The target was a DUF4258 domain-containing protein from a Chloroflexota bacterium: MVEGGELRYSRHANERMAAQGITREMVAAALSAPDVTVEGDTATEYNTPVGDRMMRVVVATRRDPRIVVTVYWLET

The starting binder was an antibody Fv, numbered here sequentially along each chain: VH: EVQLVESGGGLVQPGGSLRLSCAASGYTSDDNYMNWVRQAPGKGLEWVGMIMELVDNTRYNQKFKDRFTISVDKSKNTLYLQMNSLRAEDTAVYYCARDDLSDNGGVMQYWGQGTLVTVSS VL: DIQMTQSPSSLSASVGDRVTITCRASKTLYKVLAWYQQKPGKAPKLLIYSASKLQSGVPSRFSGSGSGTDFTLTISSLQPEDFATYYCQQDAFRQVTFGQGTKVEIK

The two are predicted to dock like this:
Amino acid sequence: MVEGGELRYSRHANERMAAQGITREMVAAALSAPDVTVEGDTATEYNTPVGDRMMRVVVATRRDPRIVVTVYWLET
Amino acid sequence: EVQLVESGGGLVQPGGSLRLSCAASGYTSDDNYMNWVRQAPGKGLEWVGMIMELVDNTRYNQKFKDRFTISVDKSKNTLYLQMNSLRAEDTAVYYCARDDLSDNGGVMQYWGQGTLVTVSS
Amino acid sequence: DIQMTQSPSSLSASVGDRVTITCRASKTLYKVLAWYQQKPGKAPKLLIYSASKLQSGVPSRFSGSGSGTDFTLTISSLQPEDFATYYCQQDAFRQVTFGQGTKVEIK
Repeated sequence: MVEGGELRYSRHANERMAAQGITREMVAAALSAPDVTVEGDTATEYNTPVGDRMMRVVVATRRDPRIVVTVYWLET
Repeated sequence: EVQLVESGGGLVQPGGSLRLSCAASGYTSDDNYMNWVRQAPGKGLEWVGMIMELVDNTRYNQKFKDRFTISVDKSKNTLYLQMNSLRAEDTAVYYCARDDLSDNGGVMQYWGQGTLVTVSS
Repeated sequence: DIQMTQSPSSLSASVGDRVTITCRASKTLYKVLAWYQQKPGKAPKLLIYSASKLQSGVPSRFSGSGSGTDFTLTISSLQPEDFATYYCQQDAFRQVTFGQGTKVEIK
């Protein structure tokens, strides 16, 4: 359960999380045990079920500390 | 008002190449996925691939990964599909479609009217 | 990856009929499923998202239900303008996948 200290959040991600009721705890949990991981050129997508919904977290590739670029509910 | 307009379709010979364009306007955020979806005559919808404008991250239907390339020119708000080594089975209407993450994720709320690509000798 | 199978492939119905179309996924989608309508010569139009939520501007005669692997789209009273092909779609996994489509013909 990794929280904020090892994750950086873009301004965009913070705005999306506030607007959609997504907490940093939810994001950290999603990244620690994702259902699906899709690696791309510039980012990796992590899809994790939360209740009846699916959360997608987009993390910039090859960044240290890791940067959450955006987060959203699939179907919201 | 979001508007998507495809162009660049036409007749091309097998083995040829073609670049499709999708001019986009009417939105204020680059938090989106832009998609290419094709439809062969009389057939269903087939996803080609997508690009996330925010970070230029691409994903492809594995069927096309070796021949098709998706890119975006942010200064022109234009999505591209570069198609190489074209085959008769690539004959289809090609749509661009936007997944606007400010509303709903994982769905395509906005579609262009499509551009026809015909691959024939 | 994920297979999406629609049933029936086509159907004929009369104006006023209740029409039900099904979509079955090879893995659980939870509620992450959308429905599109496509009329001949036109682009697809989003009808339903999150399995059951109606997109803005879509008539209330359209409804969706289901979760997991089995989903339905219902048109409660078919209208002449509902002649179209309907597609289910998911983006919860590695690739975006559409069902093969269901063509609805008016008798």

The site spanned target strands bearing E45, R56 and Y72, a helix bearing H12 and R16, and loops around T42, D52 and E75. The heavy chain met the helix and the T42 loop, the light chain reached D52, and both touched the strands and E75. Every structure and binding effect below was a computational prediction, plausible but unmeasured.

Step 1 combined heavy-chain G105L with light-chain K31R. The glycine had shared a backbone hydrogen bond with target E75, and the lysine a salt bridge with target D52. Predicted affinity decreased, and the starting design stayed. Arginine kept the bridge, while leucine lay against target Y72 and L74 without the backbone bond, perhaps a poor exchange.

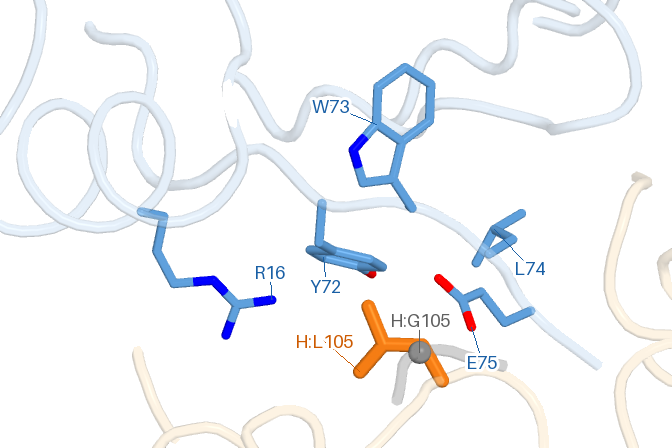
Heavy-chain G105L, with the old residue gray and the new orange, beside target Y72, L74 and E75 in blue. Throughout, dashed lines are the polar contacts of just the one model drawn; the text counts only contacts that most of the models share.

Step 2 made light-chain F93G and R94Q. The phenylalanine had rested on target V36, and the arginine had only grazed target V36 to V38. The pair was computed to be favorable and was carried forward. Glutamine hydrogen-bonded to the backbone of target T37, while glycine made little contact. Removing the ring may have let the loop settle against this strand.

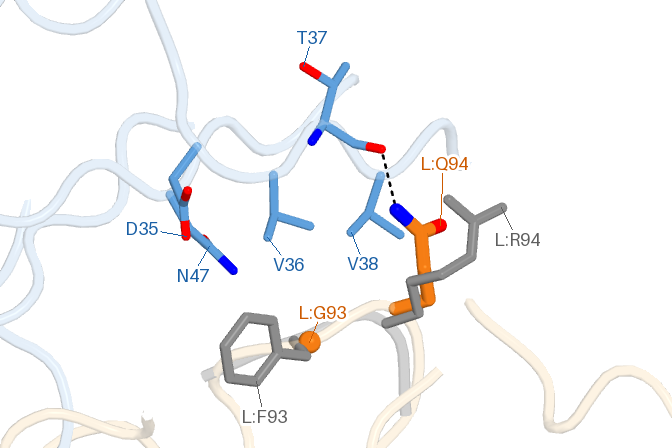
Light-chain F93G and R94Q beside target V36, T37 and V38.

Step 3 tried heavy-chain N57T and light-chain K53R. The asparagine had hydrogen-bonded along the backbone of target D41, T42 and A43, and the lysine to that of target T76. The pair was predicted to diminish binding and was dropped. Threonine kept only part of the backbone network, and arginine found no lasting partner. Either loss could have been responsible.

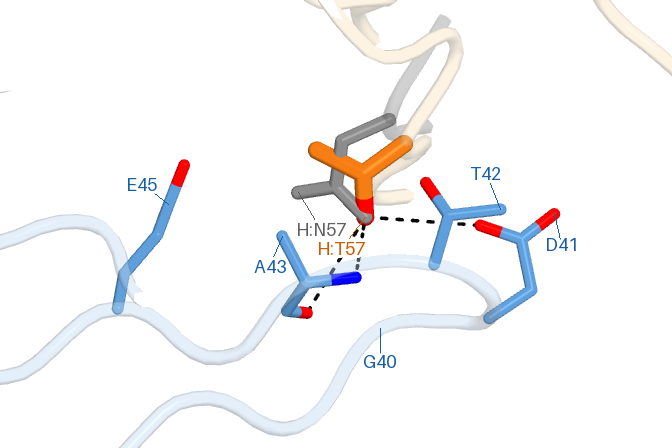
Heavy-chain N57T beside target D41, T42 and A43.

Step 4 replaced two glycines, through heavy-chain G106D and light-chain G93T. The first had brushed target L74 and E75, the second target V36, V38 and N47. Predicted affinity decreased sharply, and neither was kept. The variant could not be placed reliably, so contacts offered no explanation. Crowding, or an added acid near target E75, was a possible cause.

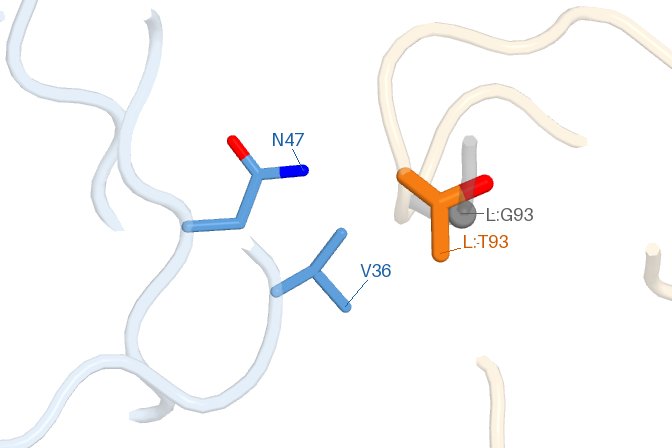
Light-chain G93T, laid onto the earlier design's pose, near target V36 and N47.

Step 5 introduced light-chain S50G and D91R. The serine had hydrogen-bonded to the backbone of target E75 and T76, and the aspartate had formed a salt bridge with target R56. The result was computed to be unfavorable and was discarded. Arginine paired with target E45 but sat close to the positive target R56, and glycine gave up the serine's bonds. These costs probably outweighed the new bridge.

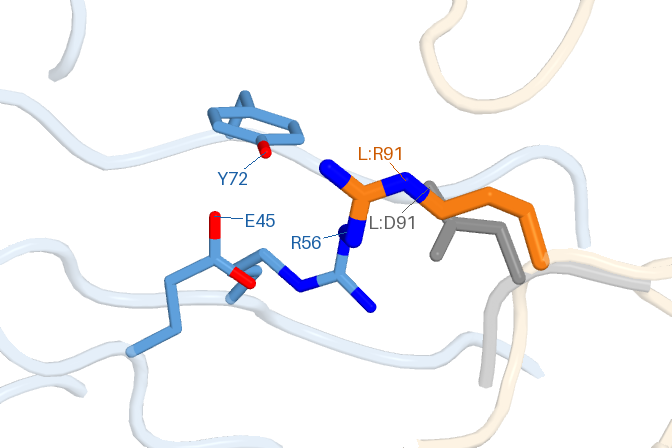
Light-chain D91R with target E45, R56 and Y72.

Step 6 paired light-chain K31R and D91S, at positions that had formed salt bridges with target D52 and R56, respectively. Predicted affinity was essentially unchanged, and the best design so far stood. Both bridges disappeared, although arginine still touched target D52 and the serine's backbone still bonded to target R56. Those charge pairs apparently contributed little, as often happens where water competes for them.

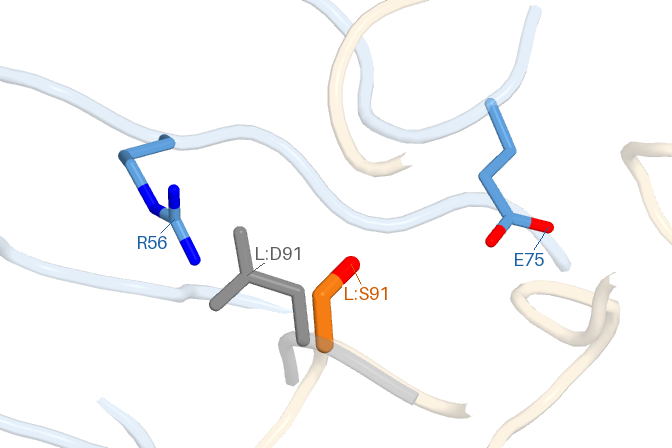
Light-chain D91S with target R56 and E75.

Step 7 brought in heavy-chain N57Y and G106H with light-chain G93Y. The asparagine had held the target's T42 loop, while both glycines had made only glancing contact. The set was predicted to diminish binding greatly and was rejected. No dependable arrangement emerged to show why, though three added rings may have been too bulky.

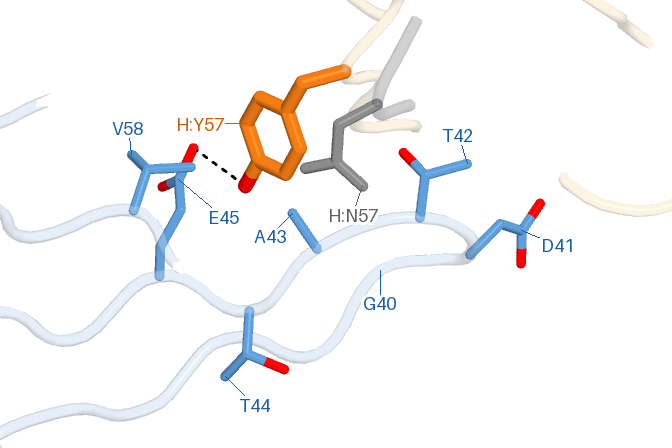
Heavy-chain N57Y near target G40, D41, T42 and A43.

Step 8 tested heavy-chain N57D and L101Q. The asparagine had bonded to target D41 through A43; the leucine had leaned on target Y72 and bonded through its backbone to target R16. The pair was computed to be strongly unfavorable and was set aside. The modelled complex was too uncertain to read. In principle, aspartate lacks asparagine's side-chain hydrogen-bond donor and could repel target D41.

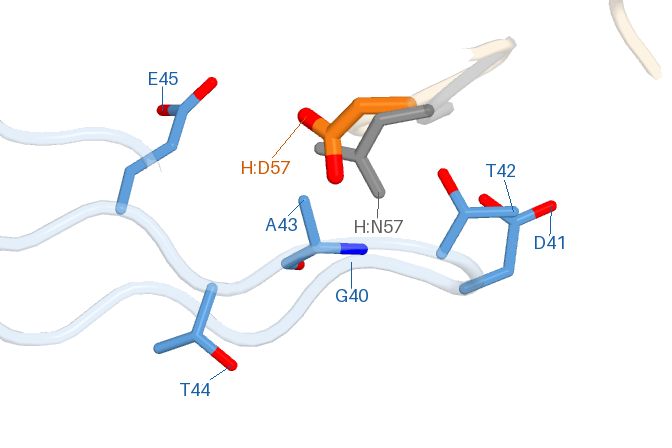
Heavy-chain N57D, laid onto the earlier design's pose, near target D41, T42 and A43.

Step 9 made heavy-chain N57S and G105F, where the old residues had hydrogen-bonded to the target backbone around T42 and at E75, respectively. Predicted affinity decreased steeply, and both were dropped. Serine preserved only some of the asparagine's bonds. Phenylalanine touched target Y72, L74 and T76 but, like leucine in step 1, lost the backbone bond to target E75. Light-chain L33 and S50 also lost bonds to that glutamate, suggesting that the ring displaced its loop.

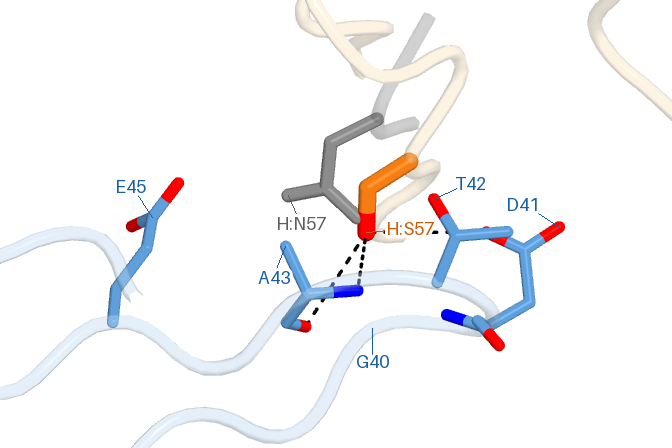
Heavy-chain N57S beside target D41, T42 and A43.

Step 10 combined heavy-chain R59G and L101D. The arginine had touched target V38 and formed a salt bridge with target E45; the leucine had contacted target Y72 and R16. The substitutions were predicted to diminish binding and were not retained. Neither new residue held a stable contact, and gains by heavy-chain D31 and Y33 apparently failed to compensate.

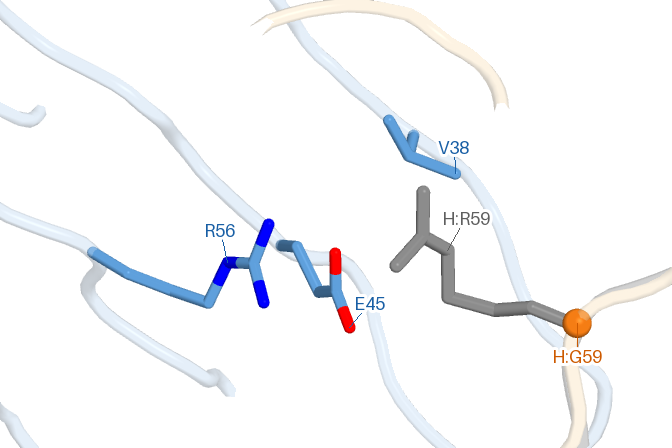
Heavy-chain R59G with target V38, E45 and R56.

Step 11 tried heavy-chain L54I and G105P. The leucine had sat against target H12 and V69, and the glycine had bonded to the backbone of target E75. The computed effect on binding was neutral, so neither was adopted. Isoleucine kept the same partners, and proline reached target Y72 with the backbone bond intact. Glycine itself thus seemed dispensable if that bond survived.

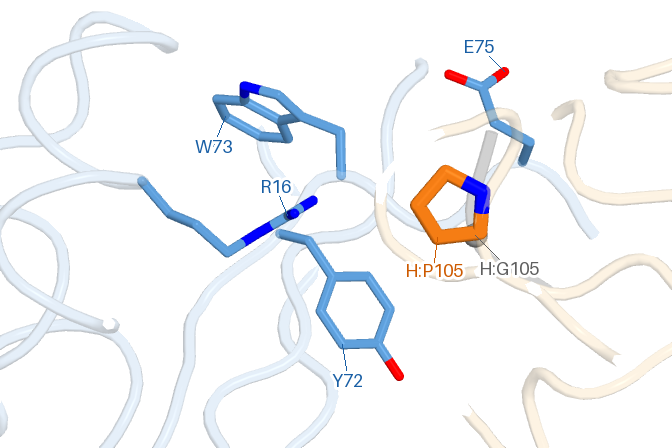
Heavy-chain G105P near target Y72, W73 and E75.

Step 12 joined heavy-chain D31Y and N57D to light-chain K31F. The aspartate had engaged target H12 and R16, the asparagine the target's T42 loop, and the lysine target D52. A large decrease in predicted affinity ruled the set out. Without a trustworthy structure, the cause could not be assigned among these three polar sites.

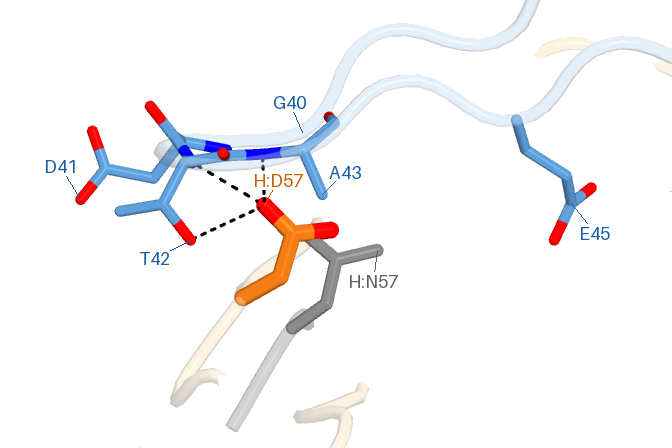
Heavy-chain N57D near target G40, D41, T42 and A43.

Step 13 made heavy-chain L101P and light-chain Q94R, restoring the original arginine. The leucine had contacted target Y72 and R16, and the glutamine the backbone of target T37. Predicted affinity increased, making this the best design so far. Proline stayed on target Y72, its backbone now bonding to target Q20. Arginine kept the bond to target T37 and also lay against target V38. A stiffer loop, the added contact, or both may have helped.

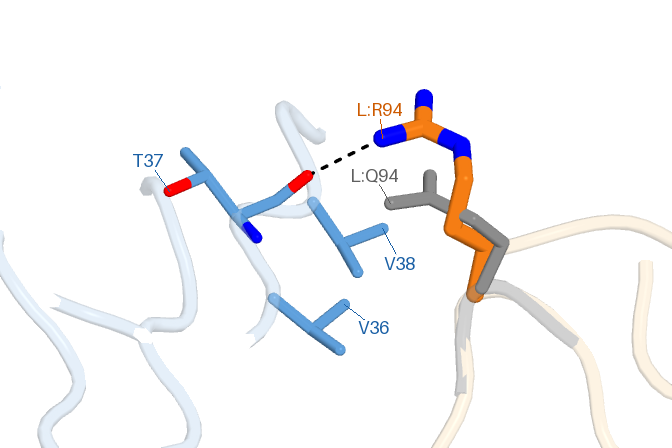
Light-chain Q94R beside target V36, T37 and V38.

Step 14 tested heavy-chain N57T with light-chain K53N and G93A. The asparagine had bonded to target D41 through A43 and the lysine to target T76, while the glycine had skimmed target V36, V38 and N47. The combination was computed to be highly unfavorable and was abandoned. Threonine lost the bonds to the target backbone, the new asparagine made no persistent contact, and alanine added none. The missing hydrogen bonds were a plausible cause.

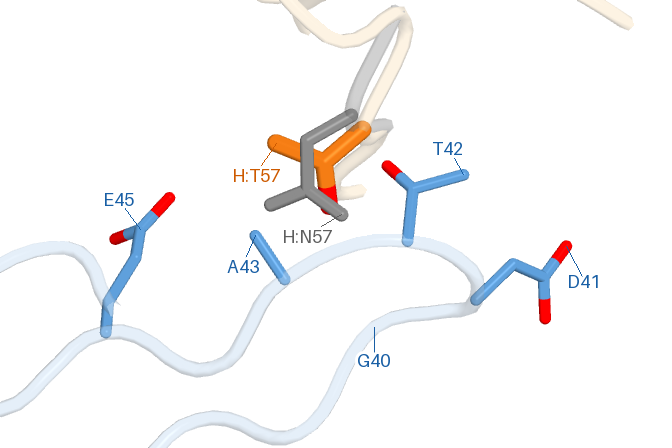
Heavy-chain N57T with target D41, T42 and A43.

Step 15 introduced heavy-chain M52Y, D56L and N104H. The methionine had covered target V58 and T70; the aspartate had scarcely reached target T42, and the asparagine had only brushed target E75 and T76. The trio was predicted to boost binding and was carried forward. Tyrosine covered the same patch, leucine remained peripheral, and histidine met target E75 and bonded to the backbone of target T76. Fuller packing or the histidine's contacts may have outweighed lost bonds to target D41 and Q20.

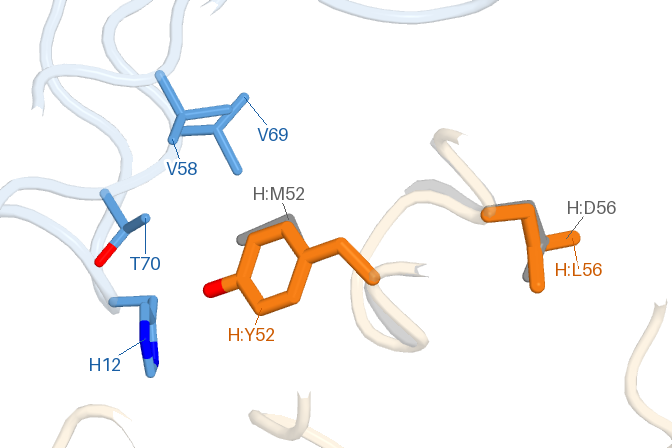
Heavy-chain M52Y and D56L with target V58, V69 and T70.

Step 16 paired heavy-chain G105A with light-chain L33I. Both old residues had bonded through their backbones to target E75. Predicted affinity held about level, and the step 15 design stayed. Alanine kept its bond and reached target Y72 and T76, while isoleucine's bond shifted to target T76. A compact residue again seemed tolerated at heavy-chain 105, though the extra contacts brought no evident gain.

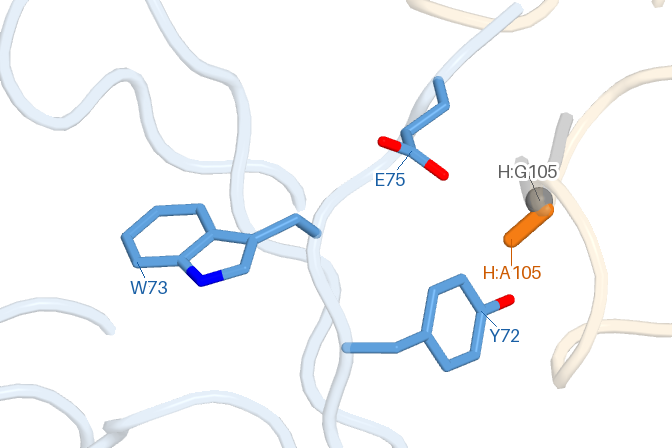
Heavy-chain G105A beside target Y72, W73 and E75.

Step 17 made heavy-chain Y52V and light-chain D91E. The tyrosine had covered target V58 and T70, and the aspartate had held target R56 by a salt bridge and a backbone hydrogen bond. The pair was predicted to diminish binding markedly and was rejected. Valine lost touch with the target, probably being too short. Glutamate kept the bridge but not the backbone bond, so either substitution could have contributed.

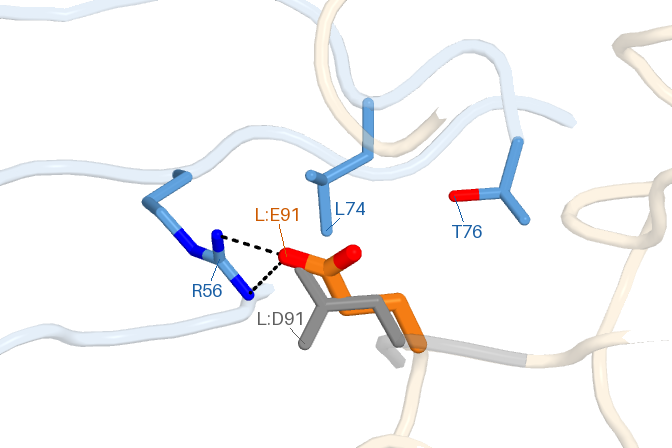
Light-chain D91E with target R56, L74 and T76.

Step 18 combined heavy-chain S102L and light-chain A92L. The serine had grazed target R16, and the alanine's backbone had bonded to target N47. Predicted affinity hardly moved, and neither was kept. The heavy-chain leucine rested on target R16 and the light-chain leucine on target N47 and M54, but light-chain R94 let go of target T37 and V38, possibly cancelling the gains.

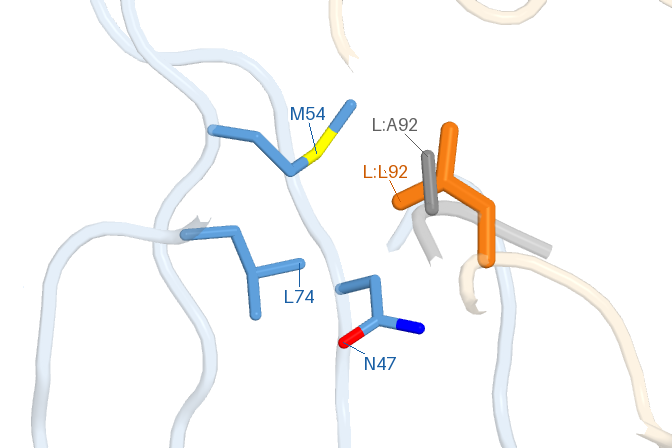
Light-chain A92L near target N47, M54 and L74.

The best design overall came from step 15, with predicted affinity far above the start. It carried heavy-chain M52Y, D56L, L101P and N104H and light-chain F93G: VH: EVQLVESGGGLVQPGGSLRLSCAASGYTSDDNYMNWVRQAPGKGLEWVGMIYELVLNTRYNQKFKDRFTISVDKSKNTLYLQMNSLRAEDTAVYYCARDDPSDHGGVMQYWGQGTLVTVSS VL: DIQMTQSPSSLSASVGDRVTITCRASKTLYKVLAWYQQKPGKAPKLLIYSASKLQSGVPSRFSGSGSGTDFTLTISSLQPEDFATYYCQQDAGRQVTFGQGTKVEIK

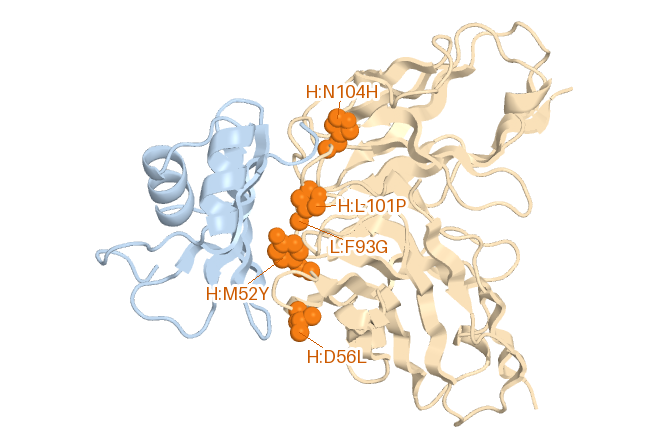
The whole final complex, with the target pale blue, the binder pale orange and side chains differing from the start as orange spheres.

Against this target, the predictions favored hydrogen bonds to the loop backbones together with packing on the strands, although no substitution was tested alone. On the heavy chain, they favored asparagine at 57 for the target's T42 loop, a large side chain such as tyrosine at 52 over target V58 and T70, and leucine or isoleucine at 54. They also favored nonpolar proline at heavy-chain 101 against target Y72, histidine at 104, and a compact residue at 105 that preserved the bond to target E75. Heavy-chain D31 and R59 supplied charges complementary to target R16 and E45. On the light chain, the preferred design had glycine at 93, a hydrogen-bonding arginine at 94 and serine at 50, while 91 tolerated aspartate or serine.

The predictions disfavored every variant that replaced heavy-chain N57, put leucine or phenylalanine at heavy-chain 105, made heavy-chain 101 polar, or enlarged heavy-chain G106 or light-chain G93. Longer charged residues at light-chain 91 and replacements of light-chain K53 also accompanied decreases in predicted affinity.